Scientist: The target is a methyltransferase: MIADDATTTPSAEPPAEPPAAMWPDLRRLAHDARGFMPVEEGDLLHAEARGRAPHGPLLEVGTWCGKSAVYLGAAVRAAREAGAPDAVVFTIDHHRGSEENQPGWEYHDPTLVDPHAGRIDTLPFFRRTMVDAGMEDEVVAIVGRAPLVARWWRTPLSMLFVDGGHTDEHVTNDYLGFGRWVAPGGSLVFHDVFEHPEDGGQAPWRCYRRALESGCWGQTHELGSMRILRRVRGEAGDSVAGRWRPEIRPRPHHAPR

The starting minibinder is: MIVVSPGPERSRQLVPIFFGPDRLDSEAARALRALVERAEAENPGEVVEVDVTELLERFRRDR

In silico complex, binder last:
Amino acid sequence: MIADDATTTPSAEPPAEPPAAMWPDLRRLAHDARGFMPVEEGDLLHAEARGRAPHGPLLEVGTWCGKSAVYLGAAVRAAREAGAPDAVVFTIDHHRGSEENQPGWEYHDPTLVDPHAGRIDTLPFFRRTMVDAGMEDEVVAIVGRAPLVARWWRTPLSMLFVDGGHTDEHVTNDYLGFGRWVAPGGSLVFHDVFEHPEDGGQAPWRCYRRALESGCWGQTHELGSMRILRRVRGEAGDSVAGRWRPEIRPRPHHAPR
Amino acid sequence: MIVVSPGPERSRQLVPIFFGPDRLDSEAARALRALVERAEAENPGEVVEVDVTELLERFRRDR
Repeated sequence: MIADDATTTPSAEPPAEPPAAMWPDLRRLAHDARGFMPVEEGDLLHAEARGRAPHGPLLEVGTWCGKSAVYLGAAVRAAREAGAPDAVVFTIDHHRGSEENQPGWEYHDPTLVDPHAGRIDTLPFFRRTMVDAGMEDEVVAIVGRAPLVARWWRTPLSMLFVDGGHTDEHVTNDYLGFGRWVAPGGSLVFHDVFEHPEDGGQAPWRCYRRALESGCWGQTHELGSMRILRRVRGEAGDSVAGRWRPEIRPRPHHAPR
Repeated sequence: MIVVSPGPERSRQLVPIFFGPDRLDSEAARALRALVERAEAENPGEVVEVDVTELLERFRRDR
């Protein structure tokens, strides 16, 4: 899949190199890992990550059992083989699942319950996925709550994939806390963007719209529930909050300009 | 609590995360590097969790 200008350049170009594609065995492992991501969205995620990995660390917030981490880790591996030996992807997850993953809820998987705690624990499954994919060197796991990690985060990112909790609070905190670290030209990727409530929860859509309205980002791709933006204003570390709306709880020291 | 998994060259990858590329030789950065490298040396070839929360709190600063 060639993601970067598929809508504007349908003409044939000289075949200098093969299209950027994920190794079939790793793609199969990613597909078979627990979780839901249509293969075409995984391919797009991988392709974007492959272009960004040489330019700085990638970060995924919300990794669960490691499906998306395989797509991202494969991109890191490809970048390392192509001359970017410092390429790396970090994952952040507390591994206890969100509300919709708990017993009695729509997306509950009882095989993920820790019998001693009676609660979800995805960390052993994530670790197995990383071992099976051979990516323990490419993927650096940070186990903890995303807002706590964001408090101390200080490094520019070439790509942020927001795939954690789906409440407004969770998505907004991930966006504000980590989106500010995306360097100019770096990518911000949202998953599960549903504009209409009959298709799914709308918190990622509201945050994605907020990002666009901030003026900090330009959209480059849309496929299924996935949206890819690139940073067009500000430096890594600069706020991406943008203008506050009256119906959104404003932060006191970030009032509208 | 923030827990990270040590591995080969993990300190080189993790230290810039929390202290930025321009502060890699600070006291805080050296402390984190030592913590991760010790965990790696004590657990060769193993994936172990390293709790960095107390260290980060000790060296908290405004940027």

Colleague: Every structure and binding outcome here comes from computation rather than experiment.

Scientist: Weaker or stronger: the binder with Ser5→Gly/Pro16→Ile?

Colleague: Weaker, by prediction, so the start remains our baseline. Binder Ser5, on the first strand, grazes target Ala141, while Pro16, in the first helix, hydrogen-bonds through its backbone to target Thr155. The variant cannot be placed reliably. Both edits may loosen the backbone.

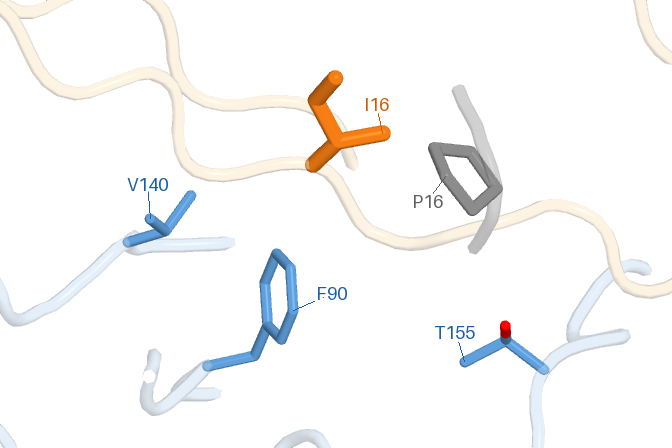
Pro16→Ile overlaid on the baseline pose, with the old side chain gray, the new one orange, and target Phe90, Val140 and Thr155 blue. The close-ups each come from a single predicted structure, whose polar contacts are dashed; some don't hold up in repeat predictions, and the text doesn't count them.

Scientist: Should I expect Ser5→Tyr/Gly7→Arg/Ile17→Ala to leave binding intact, or change it?

Colleague: Expect a large change for the better; this becomes the baseline. Tyr5 lies against target Leu123, Arg127, Ala141 and Val143, and pairs backbones with Ala141. In the following loop, Arg7 forms a salt bridge with target Glu136, where glycine had no lasting contact. Ala17 gives up packing against target Thr155 but keeps Phe90, Trp153 and the backbone bond to Arg154. Added burial and charge pairing probably help, though no single edit can take the credit.

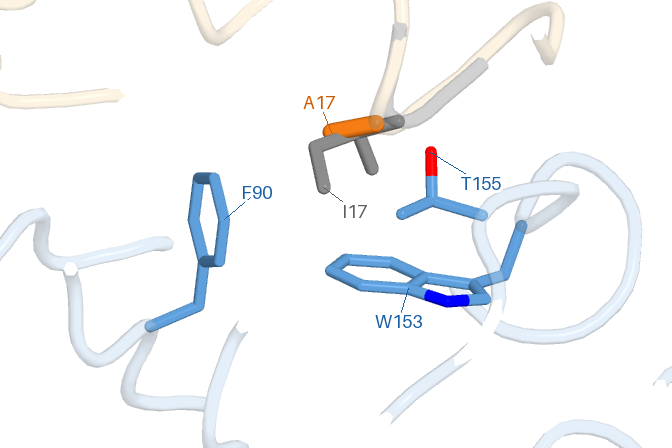
Ile17→Ala beside target Phe90, Trp153 and Thr155.

Scientist: Is the Val3→Arg/Asp62→Arg variant predicted to be the better binder?

Colleague: No, predicted much worse, with no dependable placement. Binder Val3 pairs its strand backbone with target Val143, while Asp62, in the tail, has no stable partner. Extra positive charge may be unwelcome on this arginine-rich surface.

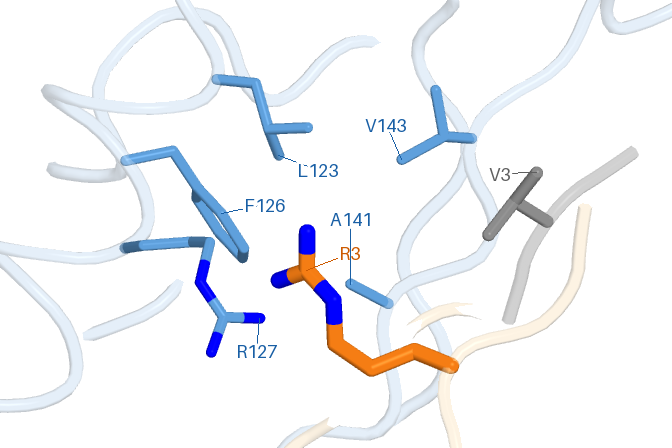
Val3→Arg overlaid on the baseline pose, near target Leu123, Arg127 and Val143.

Scientist: Does Arg12→His/Phe19→Asn cost us anything in binding?

Colleague: Yes, a great deal of predicted binding is lost, and the pose becomes uncertain. In the baseline's first helix, Arg12 forms a salt bridge with target Asp86, and Phe19 rests against target Trp152. Mostly neutral histidine and small, polar asparagine are plausibly poor substitutes.

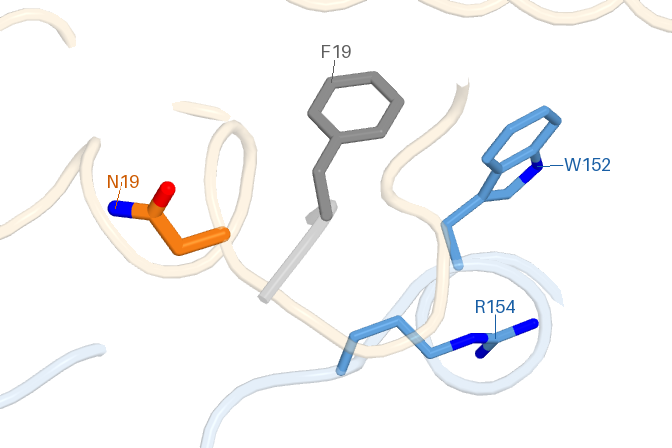
Phe19→Asn overlaid on the baseline pose, near target Trp152 and Arg154.

Scientist: Does the Phe18→Ala/Leu56→Tyr variant still hold onto the target as well as before?

Colleague: No, it is predicted to hold far less well, and no convincing complex emerges. Binder Phe18 and Leu56, from the first and third helices, both meet target Trp152. Shrinking one while enlarging the other may spoil that hydrophobic fit.

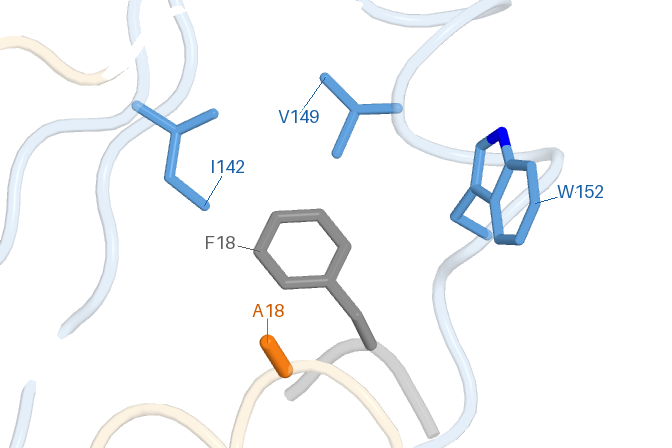
Phe18→Ala overlaid on the baseline pose, near target Ile142, Val149 and Trp152.

Scientist: Weaker or stronger: the binder with Pro6→Phe/Phe18→Leu?

Colleague: Much stronger in the predictions, and both edits join the baseline. Phe6 settles against target Val140, which proline only brushed, while Leu18 keeps little of the old contact with target Trp152. Replacing proline may regularize the strand as well as bury more surface, but the two edits' effects aren't separated.

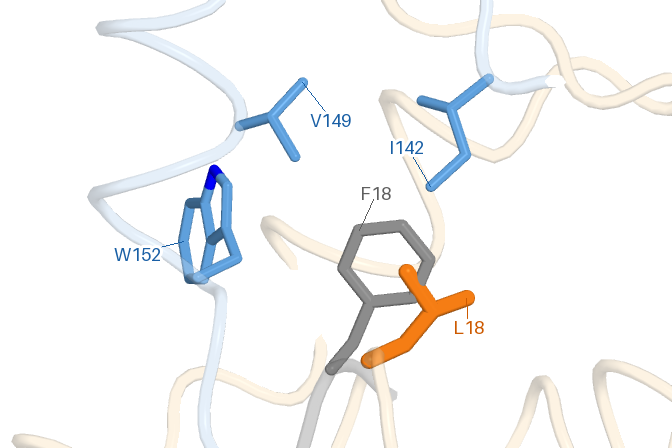
Phe18→Leu beside target Ile142, Val149 and Trp152.

Scientist: Should I expect Arg10→Ala/Arg12→Lys to leave binding intact, or change it?

Colleague: Expect a large change for the worse. The binder's loop residue Arg10 lies against target Val140 and forms a salt bridge with Asp137; alanine hardly reaches either. Lys12 stays positive but loses the bridge to target Asp86. New contacts, including a bridge from binder Arg7 to target Asp137, apparently don't compensate.

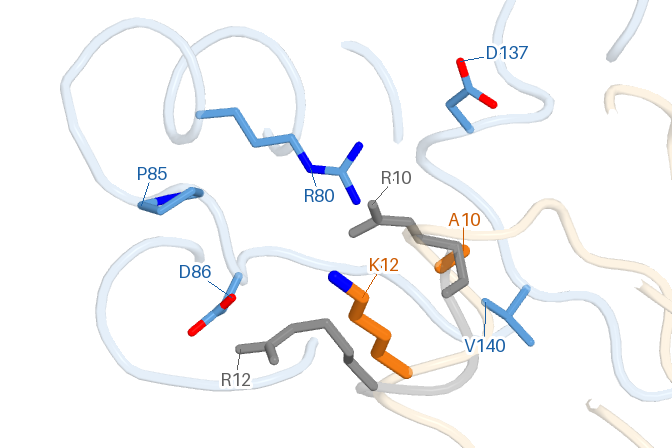
Arg10→Ala/Arg12→Lys beside target Arg80, Asp86, Asp137 and Val140.

Scientist: Is the Val3→Arg/Arg60→Gly variant predicted to be the better binder?

Colleague: No, predicted comparable, so the baseline stays. Arg3 keeps the backbone bond to target Val143 and adds packing there, while Gly60, in the tail, largely lets go of target Trp152. Arginine can therefore fit at position 3. That casts suspicion on the earlier Asp62→Arg, although the baseline has changed since.

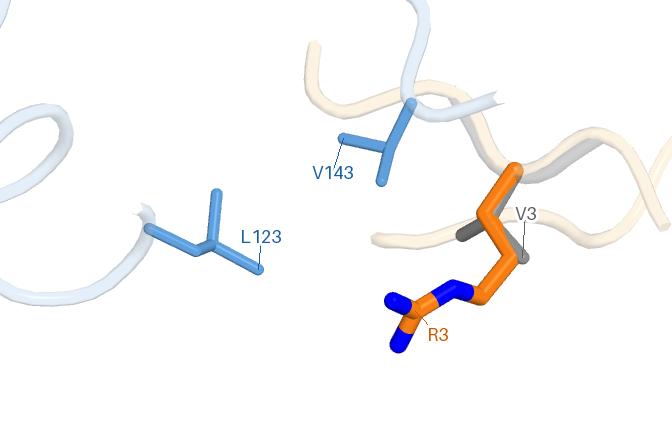
Val3→Arg beside target Leu123 and Val143.

Scientist: Does Gly20→Ser/Val47→Phe cost us anything?

Colleague: Yes, predicted binding drops sharply, leaving no trustworthy pose. Both are binder loop positions: Gly20 skims target Arg154, and Val47 leans on target Glu136. The first loop may need glycine's flexibility, or phenylalanine may be too bulky.

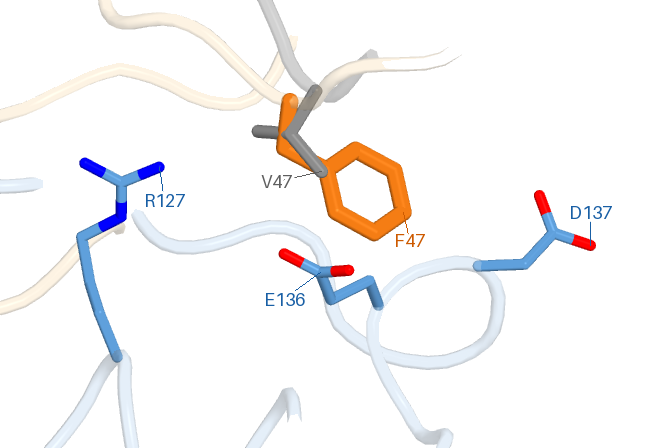
Val47→Phe overlaid on the baseline pose, near target Arg127, Glu136 and Asp137.

Scientist: Does the Val47→Leu/Arg60→Lys variant still hold on as well as before?

Colleague: No, it is modelled as holding less well. Leu47 meets target Glu136 as valine does. Lys60 loses most of arginine's contact with target Trp152, though binder Phe19 gains contact there. These small shifts don't clearly explain the decline.

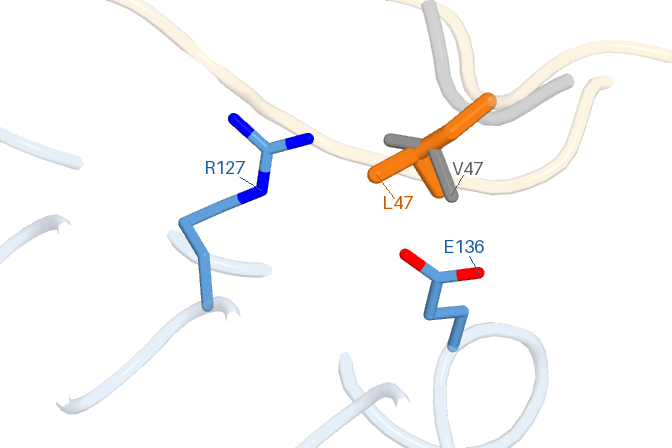
Val47→Leu beside target Arg127 and Glu136.

Scientist: Weaker or stronger: the binder with Gly20→Asp/Asp62→Tyr?

Colleague: Far weaker, as computed, with its placement unresolved. In the baseline, Gly20 only grazes target Arg154 and Asp62 has no steady partner, so contacts explain little. Replacing Gly20 again accompanies a large loss, perhaps because it shapes the loop.

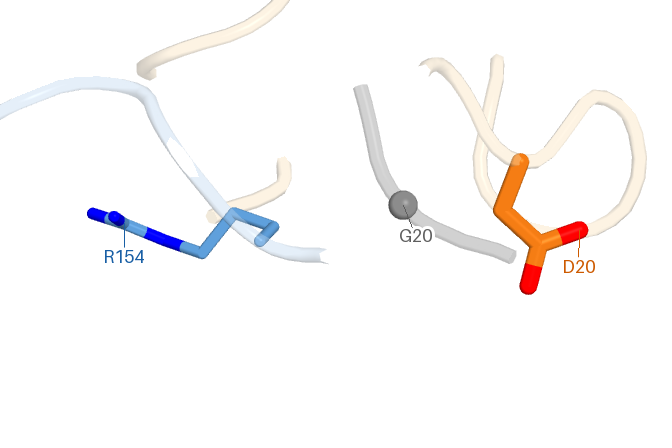
Gly20→Asp overlaid on the baseline pose, near target Arg154.

Scientist: Should I expect Pro16→Arg/Arg60→Gly to leave binding intact, or change it?

Colleague: Expect a change for the better, making this the baseline. Arg16, like proline, only brushes target Arg154 and Thr155, and Gly60 sheds most contact with target Trp152. But binder Arg61 gains a hydrogen bond from its backbone to target Arg154, and binder Asp62 a salt bridge with target Arg151. These may outweigh losing binder Arg12's bridge to target Asp86 and bringing binder Arg63 near target Arg180. Glycine might free the tail, yet it brought no such gain alongside Val3→Arg, so the credit stays with the pair.

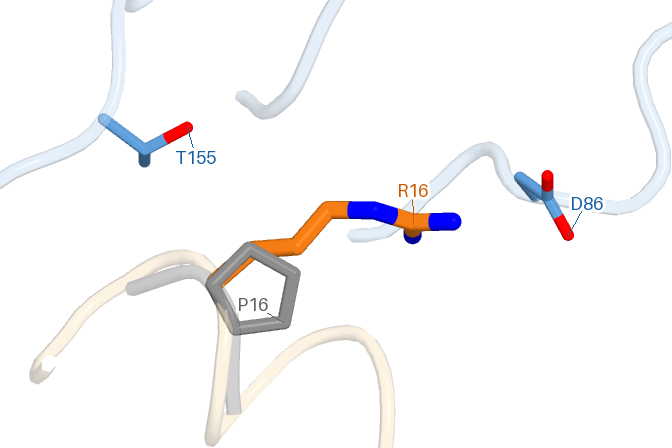
Pro16→Arg beside target Asp86 and Thr155.

Scientist: Is the Val3→Ser/Tyr5→Arg variant predicted to be the better binder?

Colleague: No, predicted comparable, and it isn't carried forward. The backbone bonds to target Val143 and Ala141 survive. Arg5 loses tyrosine's packing against target Leu123 and Val143 and sits near the like-charged Arg127. Salt bridges from binder Arg5 to target Glu136 and binder Glu49 to target Arg127 may balance that.

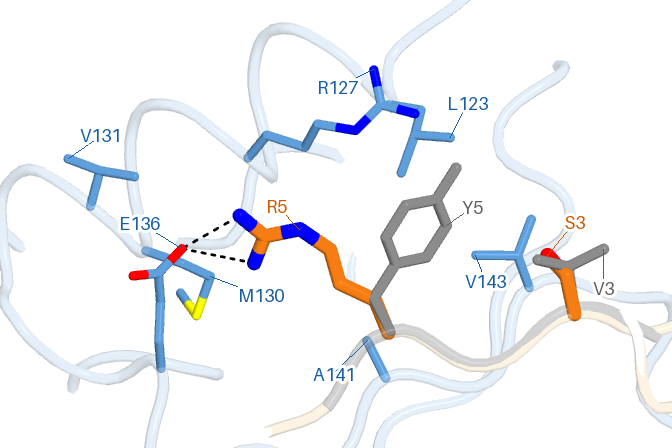
Val3→Ser/Tyr5→Arg beside target Leu123, Arg127, Glu136, Ala141 and Val143.

Scientist: Does Ala17→Gly/Gly60→Ser/Arg63→Met cost us anything in binding?

Colleague: Yes, the predicted loss is large. Gly17 bonds through its backbone to target Thr155 but abandons Phe90, Trp153 and Arg154. Ser60 gains contact with target Trp152, yet Met63 loses arginine's packing against target Arg151 and Arg154, and the bonds from binder Arg61 and Asp62 vanish. Both helix and tail seem to lose their footing.

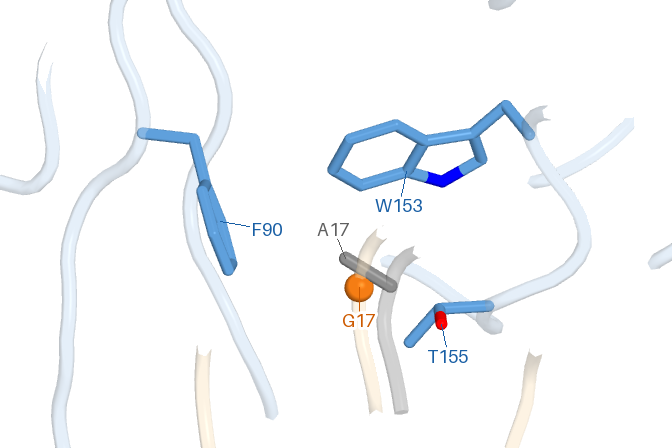
Ala17→Gly beside target Phe90, Trp153 and Thr155.

Scientist: Does the Val47→His/Arg61→Ile variant still hold on as well as before?

Colleague: No, its predicted hold is far weaker. His47 still meets target Glu136, and Ile61 keeps the backbone bond to target Arg154 while removing a nearby like charge. The contacts don't explain this loss.

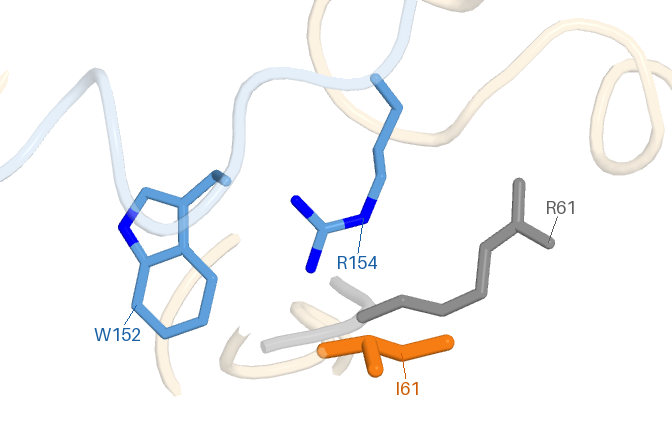
Arg61→Ile beside target Trp152 and Arg154.

Scientist: Which design comes out best overall?

Colleague: The one carrying Ser5→Tyr/Pro6→Phe/Gly7→Arg/Pro16→Arg/Ile17→Ala/Phe18→Leu/Arg60→Gly. It is predicted to bind far better than the start, with a confidently modelled interface.

Its sequence is: MIVVYFRPERSRQLVRALFGPDRLDSEAARALRALVERAEAENPGEVVEVDVTELLERFGRDR

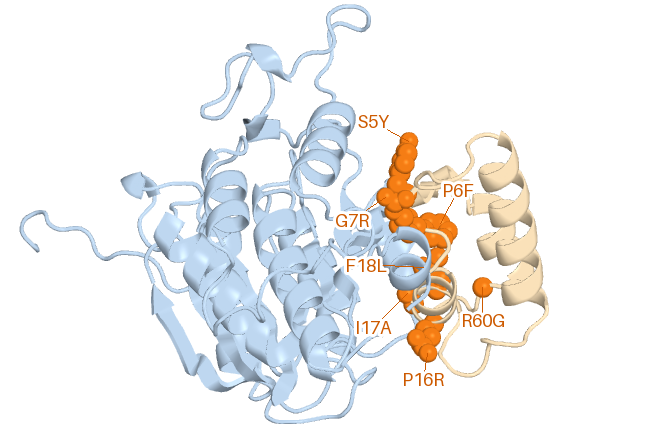
The final complex, with the target pale blue, the binder pale orange, and side chains that differ from the start as orange spheres.

Scientist: So what does this target want from a binder?

Colleague: The predictions favor a strand that pairs backbones with target Ala141 and Val143. Binder Ile2, Val4 and Phe6 supply hydrophobic cover for target Leu148, Val149, Ile142 and Val140. Position 3 accepts varied side chains, and position 5 suits a long one, tyrosine or arginine. Arginines at binder positions 7 and 10 are favored near target Glu136 and Asp137.

They also favor nonpolar side chains on the target's aromatic patch: binder Ala17 against Phe90 and Trp153, binder Leu18 against Trp153, and binder Leu56 against Trp152. The tail does best reaching target Arg154, with an acidic residue at 62 facing target Arg151.

They argue against replacing binder Phe19, Gly20, Val47 or Asp62, or trimming positions 10 and 18 to alanine or 17 to glycine. Each of those edits came with others, so these cautions remain inferences.